# Designing a minibinder for UPF0102 protein A2X53_14440

The starting design is a 67-residue minibinder that lays its first strand along an edge strand of the target, UPF0102 protein A2X53_14440 from Bacteria candidate phyla. All structures and binding effects here come from computation, not experiment.

Target: MPTDTRRATGIKGEEEAARFLARCGYAILDKNVRTREGEIDLVAREGKTLVFVEVKTRKDLAGDPPEAAVNTRKQNRLGKLALGYLKLRRLREMPCRFDVVAVIVNNEGGVKAIRHIPNAFSVAAW

Starting design: MKKFQWLVLLPESDDGFILEIPAKDEEDSRKIFAELKKNNKVKYKVGDFKFIAYFDEKKKRYVVEEL

Binder Gln5, Leu7 and Leu9 form backbone hydrogen bonds with target Cys96, Met94 and Arg92, respectively. Both leucines reach toward a target helix, while the binder's first helix faces target Lys48, Thr49 and Glu93. Each round makes mutations in the parent, the best binder so far, and is judged against it.

## Round 1

Q: Binder Ile18, in the second strand, touches target Val123, and Phe33, in the first helix, touches target Glu93. What does I18Y+F33Y do?

A: Predicted binding is stronger, and this becomes the parent. Tyr18 hydrogen-bonds to the backbone of target Gly79 and reaches Cys96, Phe98 and Trp126. Tyr33 adds a hydrogen bond to target Glu93. Either mutation could be responsible.

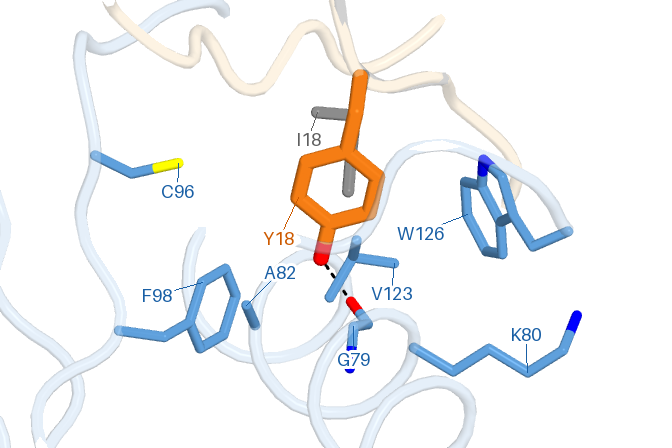
I18Y near target Gly79, Phe98 and Val123, with the old side chain gray, the new one orange and target residues blue. These views use one predicted model apiece and draw its polar contacts as dashes; the discussion ignores those that don't recur across predictions.

## Round 2

Q: Binder Tyr18 spans target Gly79, Cys96, Phe98, Val123 and Trp126. What happens on reverting it with Y18I?

A: The reversion is predicted to boost binding and is kept. Ile18 touches only target Gly79 and Val123, so more contacts need not mean a better fit; the ring may crowd the site. F33Y, the only remaining mutation, accounts for the gain over the start.

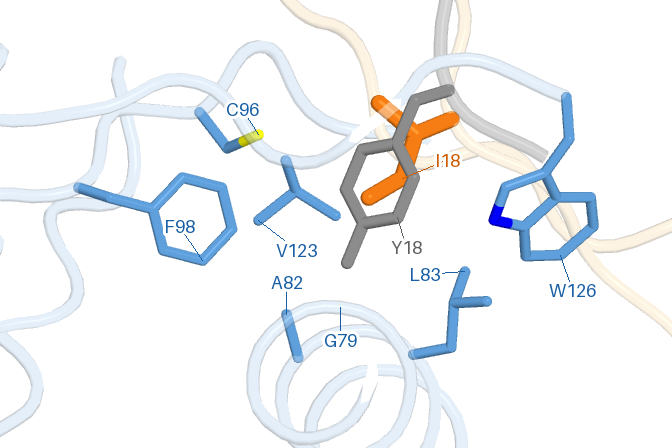
Y18I near target Gly79, Phe98 and Val123.

## Round 3

Q: Besides pairing with target Cys96, binder Gln5 touches Ser122 and hydrogen-bonds to the Val123 backbone. How does Q5R fare?

A: It is predicted to bind worse. Arg5 keeps only the strand pairing, suggesting that glutamine's shorter, neutral side chain better suits the target loop.

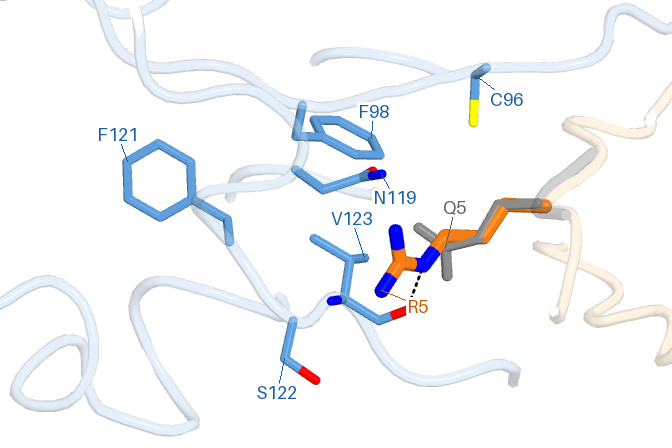
Q5R near target Cys96, Ser122 and Val123.

## Round 4

Q: Binder Trp6, in the first strand, rests on target Met94 and Pro95, and Ile18 on Gly79 and Val123. What follows from W6F+I18Y?

A: Predicted binding is far weaker, with no reliable placement of the binder. Tyr18 still allowed docking in round 1, which casts suspicion on the smaller ring at position 6, alone or in combination.

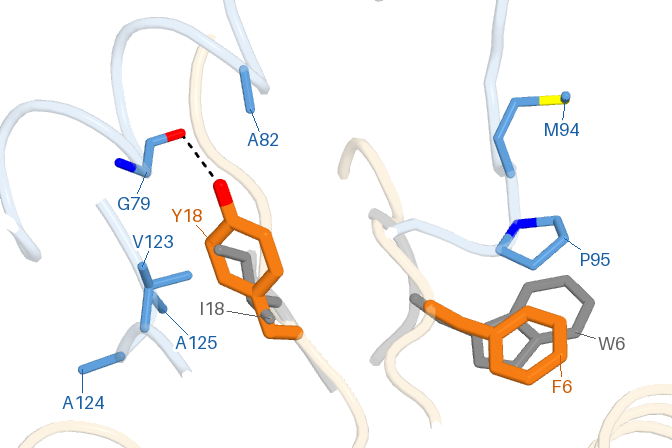
W6F+I18Y near target Met94, Pro95, Gly79 and Val123.

## Round 5

Q: Binder Pro11 sits in a loop against target Arg92. What is the effect of P11W?

A: It is predicted to diminish binding sharply, and the binder's position becomes uncertain. Proline may hold the loop in shape, or tryptophan may be too bulky.

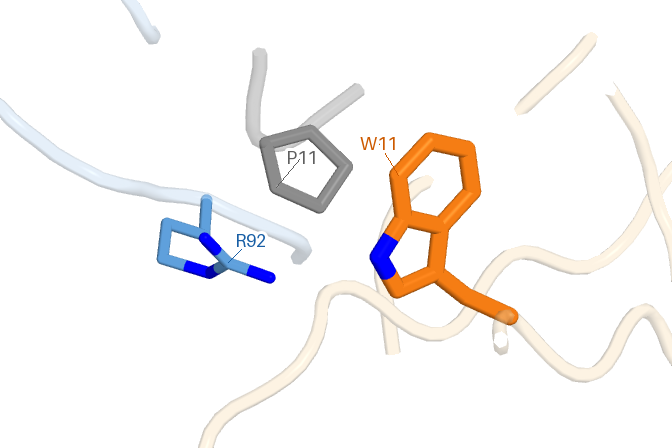
P11W laid onto the parent's pose beside target Arg92.

## Round 6

Q: Binder Phe17 grazes target Leu83 and Trp126, Ile18 touches Gly79 and Val123, and Glu26 hydrogen-bonds to Thr49. How does F17M+I18W+E26D compare?

A: This variant is predicted to bind much worse. Met17 remains peripheral, and the shorter Asp26 loses its partner. Trp18 gains contacts much as tyrosine did, but binder Leu7 loses target Phe52 and Cys96, and Leu9 loses Leu86. The large ring may displace the leucines, though no mutation is isolated.

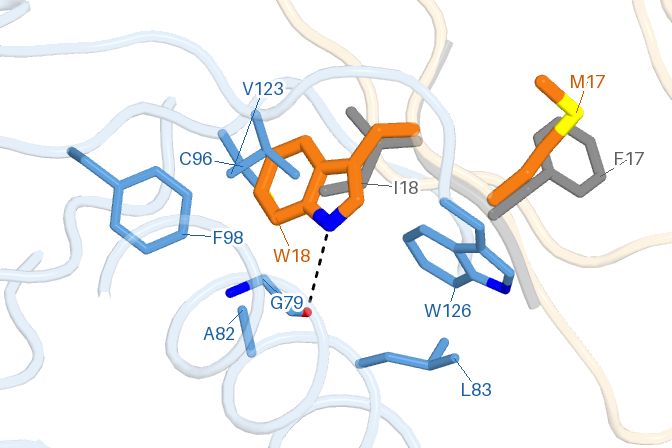
F17M+I18W near target Gly79, Leu83, Phe98 and Trp126.

## Round 7

Q: Binder Lys37, in the first helix, forms a salt bridge with target Glu93. What does K37Y bring?

A: Predicted binding is far weaker, and no trustworthy complex emerges. Tyrosine cannot supply the positive charge, a likely reason.

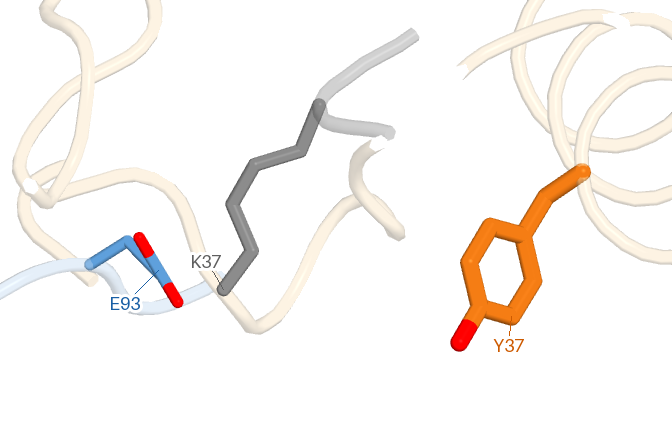
K37Y laid onto the parent's pose beside target Glu93.

## Round 8

Q: Binder Asp48 lies in a loop with no lasting target contact. Does D48G matter?

A: It is predicted to boost binding and joins the parent. Gly48 makes no lasting contact either, so the contacts do not explain the gain. Glycine may ease the loop's turn.

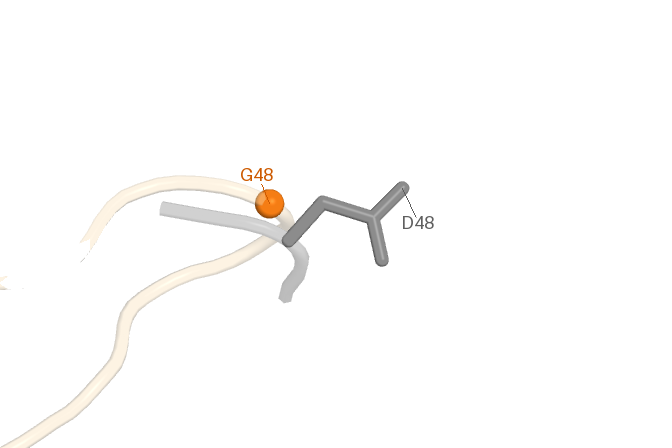
D48G, with no target residue close enough to draw.

## Round 9

Q: Binder Phe17 skims target Leu83 and Trp126, Glu26 hydrogen-bonds to Thr49, and Arg30 lies against the like-charged Lys48. What comes of F17M+E26L+R30E?

A: Predicted binding is stronger, and all three mutations carry forward. Glu30 forms a salt bridge with target Lys48, Leu26 settles against target Pro95, and Met17 stays marginal. Turning repulsion into attraction and adding nonpolar contact are both plausible causes, but their shares are unknown.

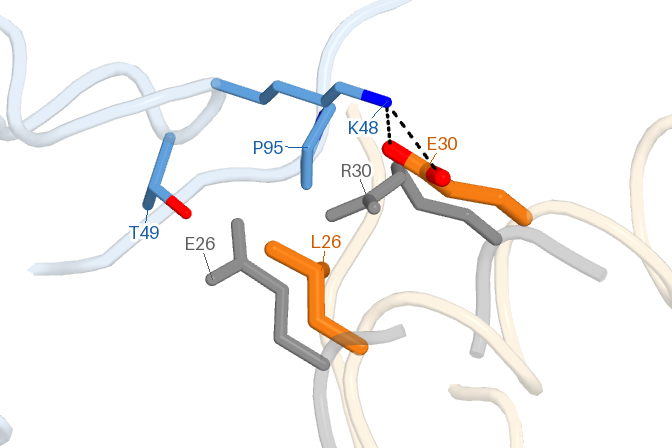
E26L+R30E near target Lys48, Thr49 and Pro95.

## Round 10

Q: Binder Leu7 nestles among target Phe52, Ala82, Leu83, Leu86 and Cys96. What happens with L7D?

A: The variant is predicted to bind far worse, with no dependable docking. Burying a charge in this hydrophobic pocket is probably very costly.

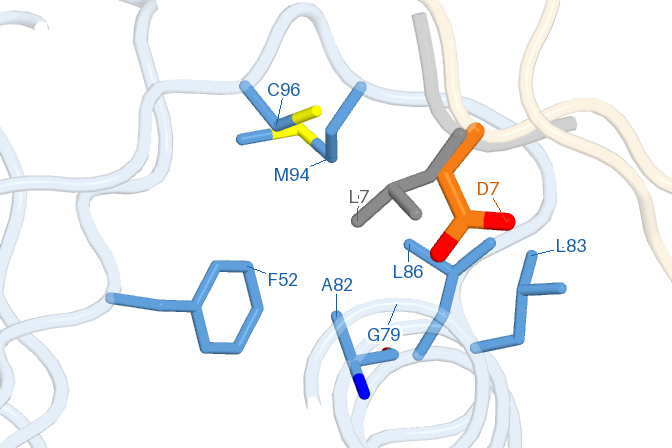
L7D laid onto the parent's pose among target Phe52, Ala82, Leu83 and Leu86.

## Round 11

Q: Binder Arg61, in the fifth strand, brushes target Ala125 and Trp126. How does R61I fare?

A: Predicted binding is about the same, so the parent stays. Ile61 only grazes target Trp126, consistent with a minor role for this position.

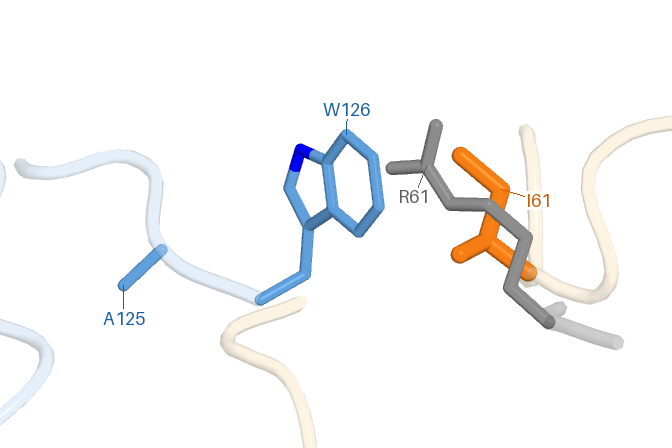
R61I near target Ala125 and Trp126.

## Round 12

Q: Binder Gln5 hydrogen-bonds to the backbone of target Val123, Tyr33 leans on Glu93, and Arg61 skims Ala125 and Trp126. What does Q5I+Y33F+R61E do?

A: The combination is predicted to diminish binding. Ile5 trades its side-chain hydrogen bond for nonpolar contact with target Cys96, Phe98 and Val123. Phe33 still touches target Glu93, and Glu61 has no steady partner. The lost bond and the reversal of F33Y are both suspects.

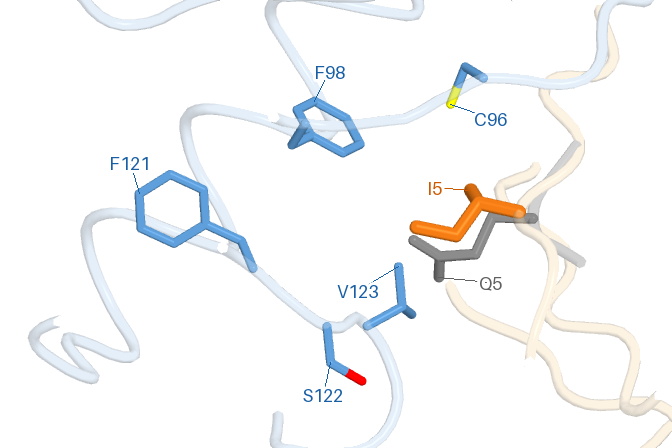
Q5I near target Cys96, Phe98 and Val123.

## Round 13

Q: Binder Gln5 meets target Ser122 and Val123, while Lys37 pairs with Glu93 near the like-charged Arg92. What about Q5L+K37R?

A: Predicted binding is weaker. Arg37 preserves the salt bridge, whereas Leu5 touches target Cys96 and Phe98 but cannot hydrogen-bond to Val123. That points toward position 5 without proving it.

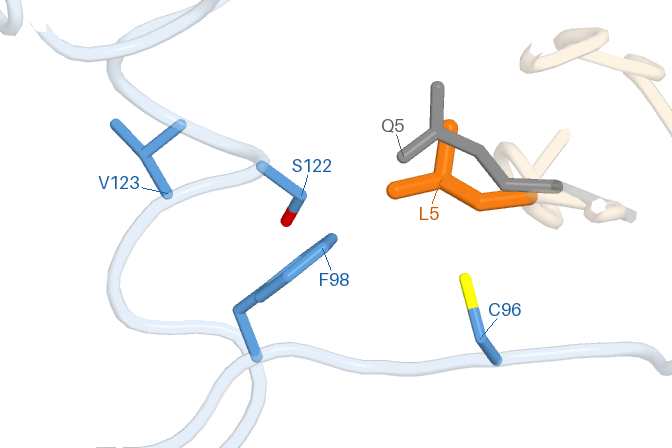
Q5L near target Cys96, Phe98 and Val123.

## Round 14

Q: Binder Leu7 fills the pocket around target Phe52 and Leu86, and Leu26 covers Pro95. How does L7N+L26A compare?

A: It is predicted to bind worse. Asn7 gains backbone hydrogen bonds involving target Leu91 and Glu93 but keeps only Leu86 of its pocket neighbours. Ala26 no longer reaches target Pro95. The new polar bonds apparently cannot repay the lost hydrophobic contact.

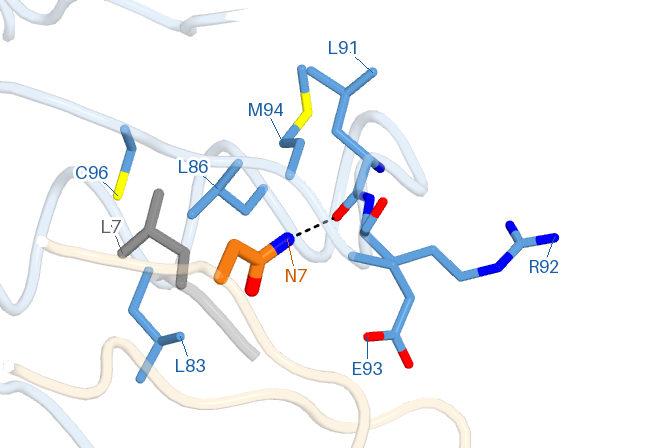
L7N near target Leu86, Leu91, Glu93 and Met94.

## Round 15

Q: Binder Gln5 bonds to target Cys96 and Val123, Val8 touches Glu93, and Met17 grazes Leu83. What follows from Q5A+V8S+M17Y?

A: Predicted binding is much weaker, and the docking is too uncertain to read. Alanine lacks glutamine's amide and serine favors strands less than valine, but blame cannot be assigned to any one mutation.

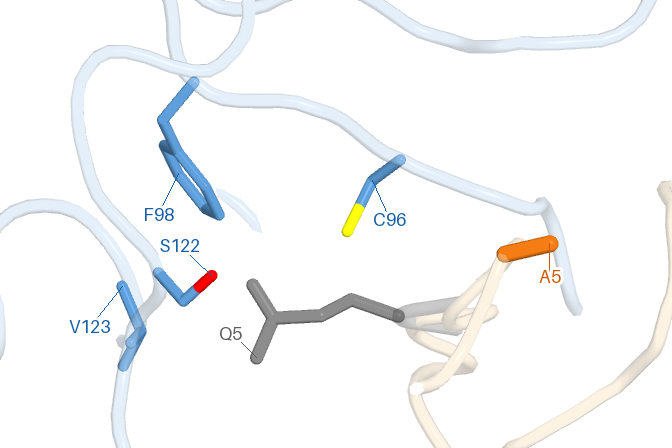
Q5A laid onto the parent's pose near target Cys96, Ser122 and Val123.

## Round 16

Q: Binder Asp14, in a loop, hydrogen-bonds through its backbone to target Lys87. What is the effect of D14Q?

A: Predicted binding hardly changes, and the mutation is not kept. Gln14 only brushes target Lys87, suggesting that neither the bond nor the negative charge is essential.

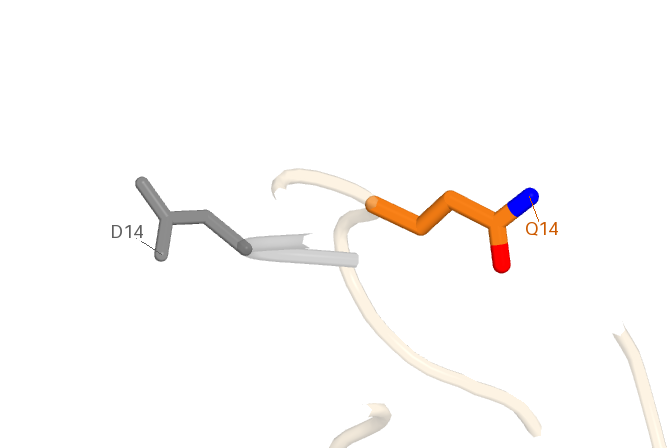
D14Q, with no target residue close enough to draw.

## Round 17

Q: Binder Leu26 lies against target Pro95. What does L26I do?

A: The variant is predicted to bind about as well, leaving the parent in place. Ile26 keeps the contact, so either nonpolar shape seems to serve.

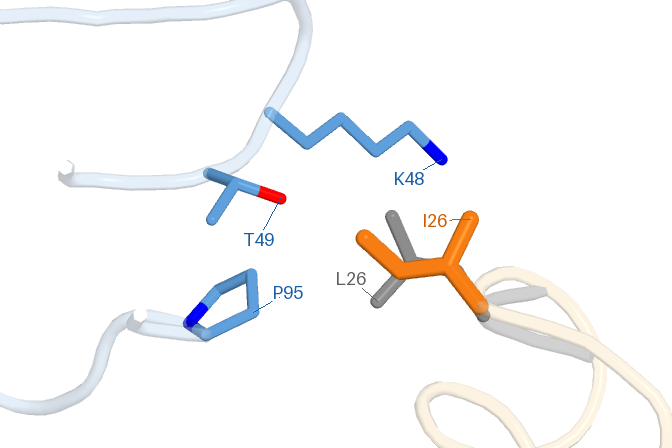
L26I near target Lys48, Thr49 and Pro95.

## Round 18

Q: Binder Trp6 covers target Glu93, Met94 and Pro95. How does W6Y fare?

A: It is predicted to diminish binding. Tyr6 keeps target Met94 and Pro95 but loses Glu93, and binder Leu9 loses its backbone pairing with target Arg92. As round 4 also suggests, tryptophan's broader ring may help seat the strand.

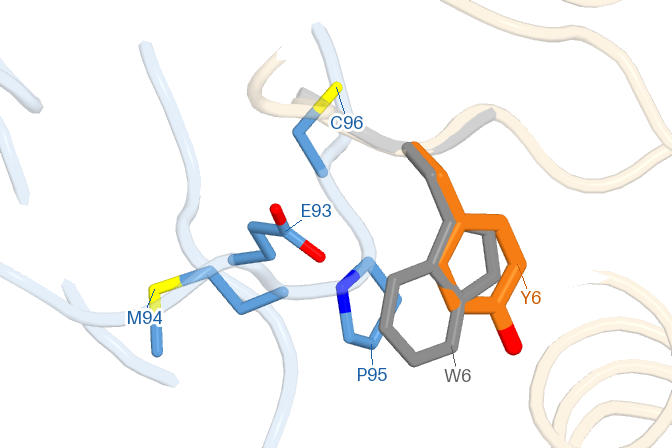
W6Y near target Glu93, Met94 and Pro95.

## Round 19

Q: Binder Gly16, in the second strand, lightly contacts target Leu83, Lys87 and Trp126. What happens with G16S?

A: Predicted binding is essentially unchanged, and the parent stays. Ser16 just grazes target Leu83, so there appears to be room for a small side chain but little reward.

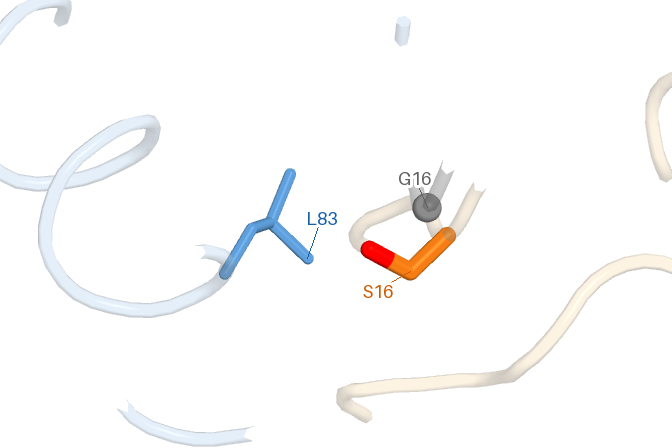
G16S near target Leu83.

## The best design

The best design comes from round 9 and carries F17M+E26L+R30E+F33Y+D48G. It is predicted to bind far better than the start, with a confidently modelled interface.

Final design: MKKFQWLVLLPESDDGMILEIPAKDLEDSEKIYAELKKNNKVKYKVGGFKFIAYFDEKKKRYVVEEL

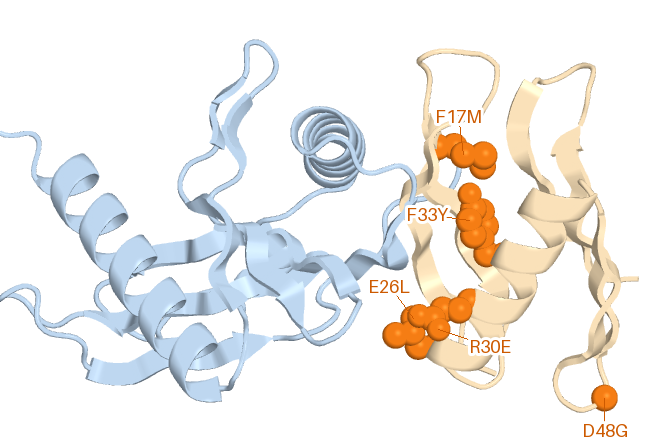
The whole final complex, target pale blue and binder pale orange, with side chains that differ from the start as orange spheres.

## What this target wants

The predictions favor a binder strand paired with target residues 92 to 96. On that strand, Gln5 hydrogen-bonds to the target's Val123 loop, Trp6 covers Met94 and Pro95, and Leu7 fills the hydrophobic pocket, with Leu9 alongside against Leu86. Nearby, binder position 18 does better with isoleucine than with a large ring.

On the binder's helix, the favored arrangement is leucine or isoleucine at 26 against target Pro95, Glu30 opposite target Lys48, and Tyr33 and a positive residue at 37 beside target Glu93. The choices at 26 and 30 won only as part of a group. In the binder's loops, Pro11 and Gly48 are preferred, while positions 14, 16 and 61 tolerate the single substitutions tried.

The predictions argue against polar or charged residues at binder position 7, smaller rings at 6, replacing Gln5, and bulky aromatics at 11, 18 or 37.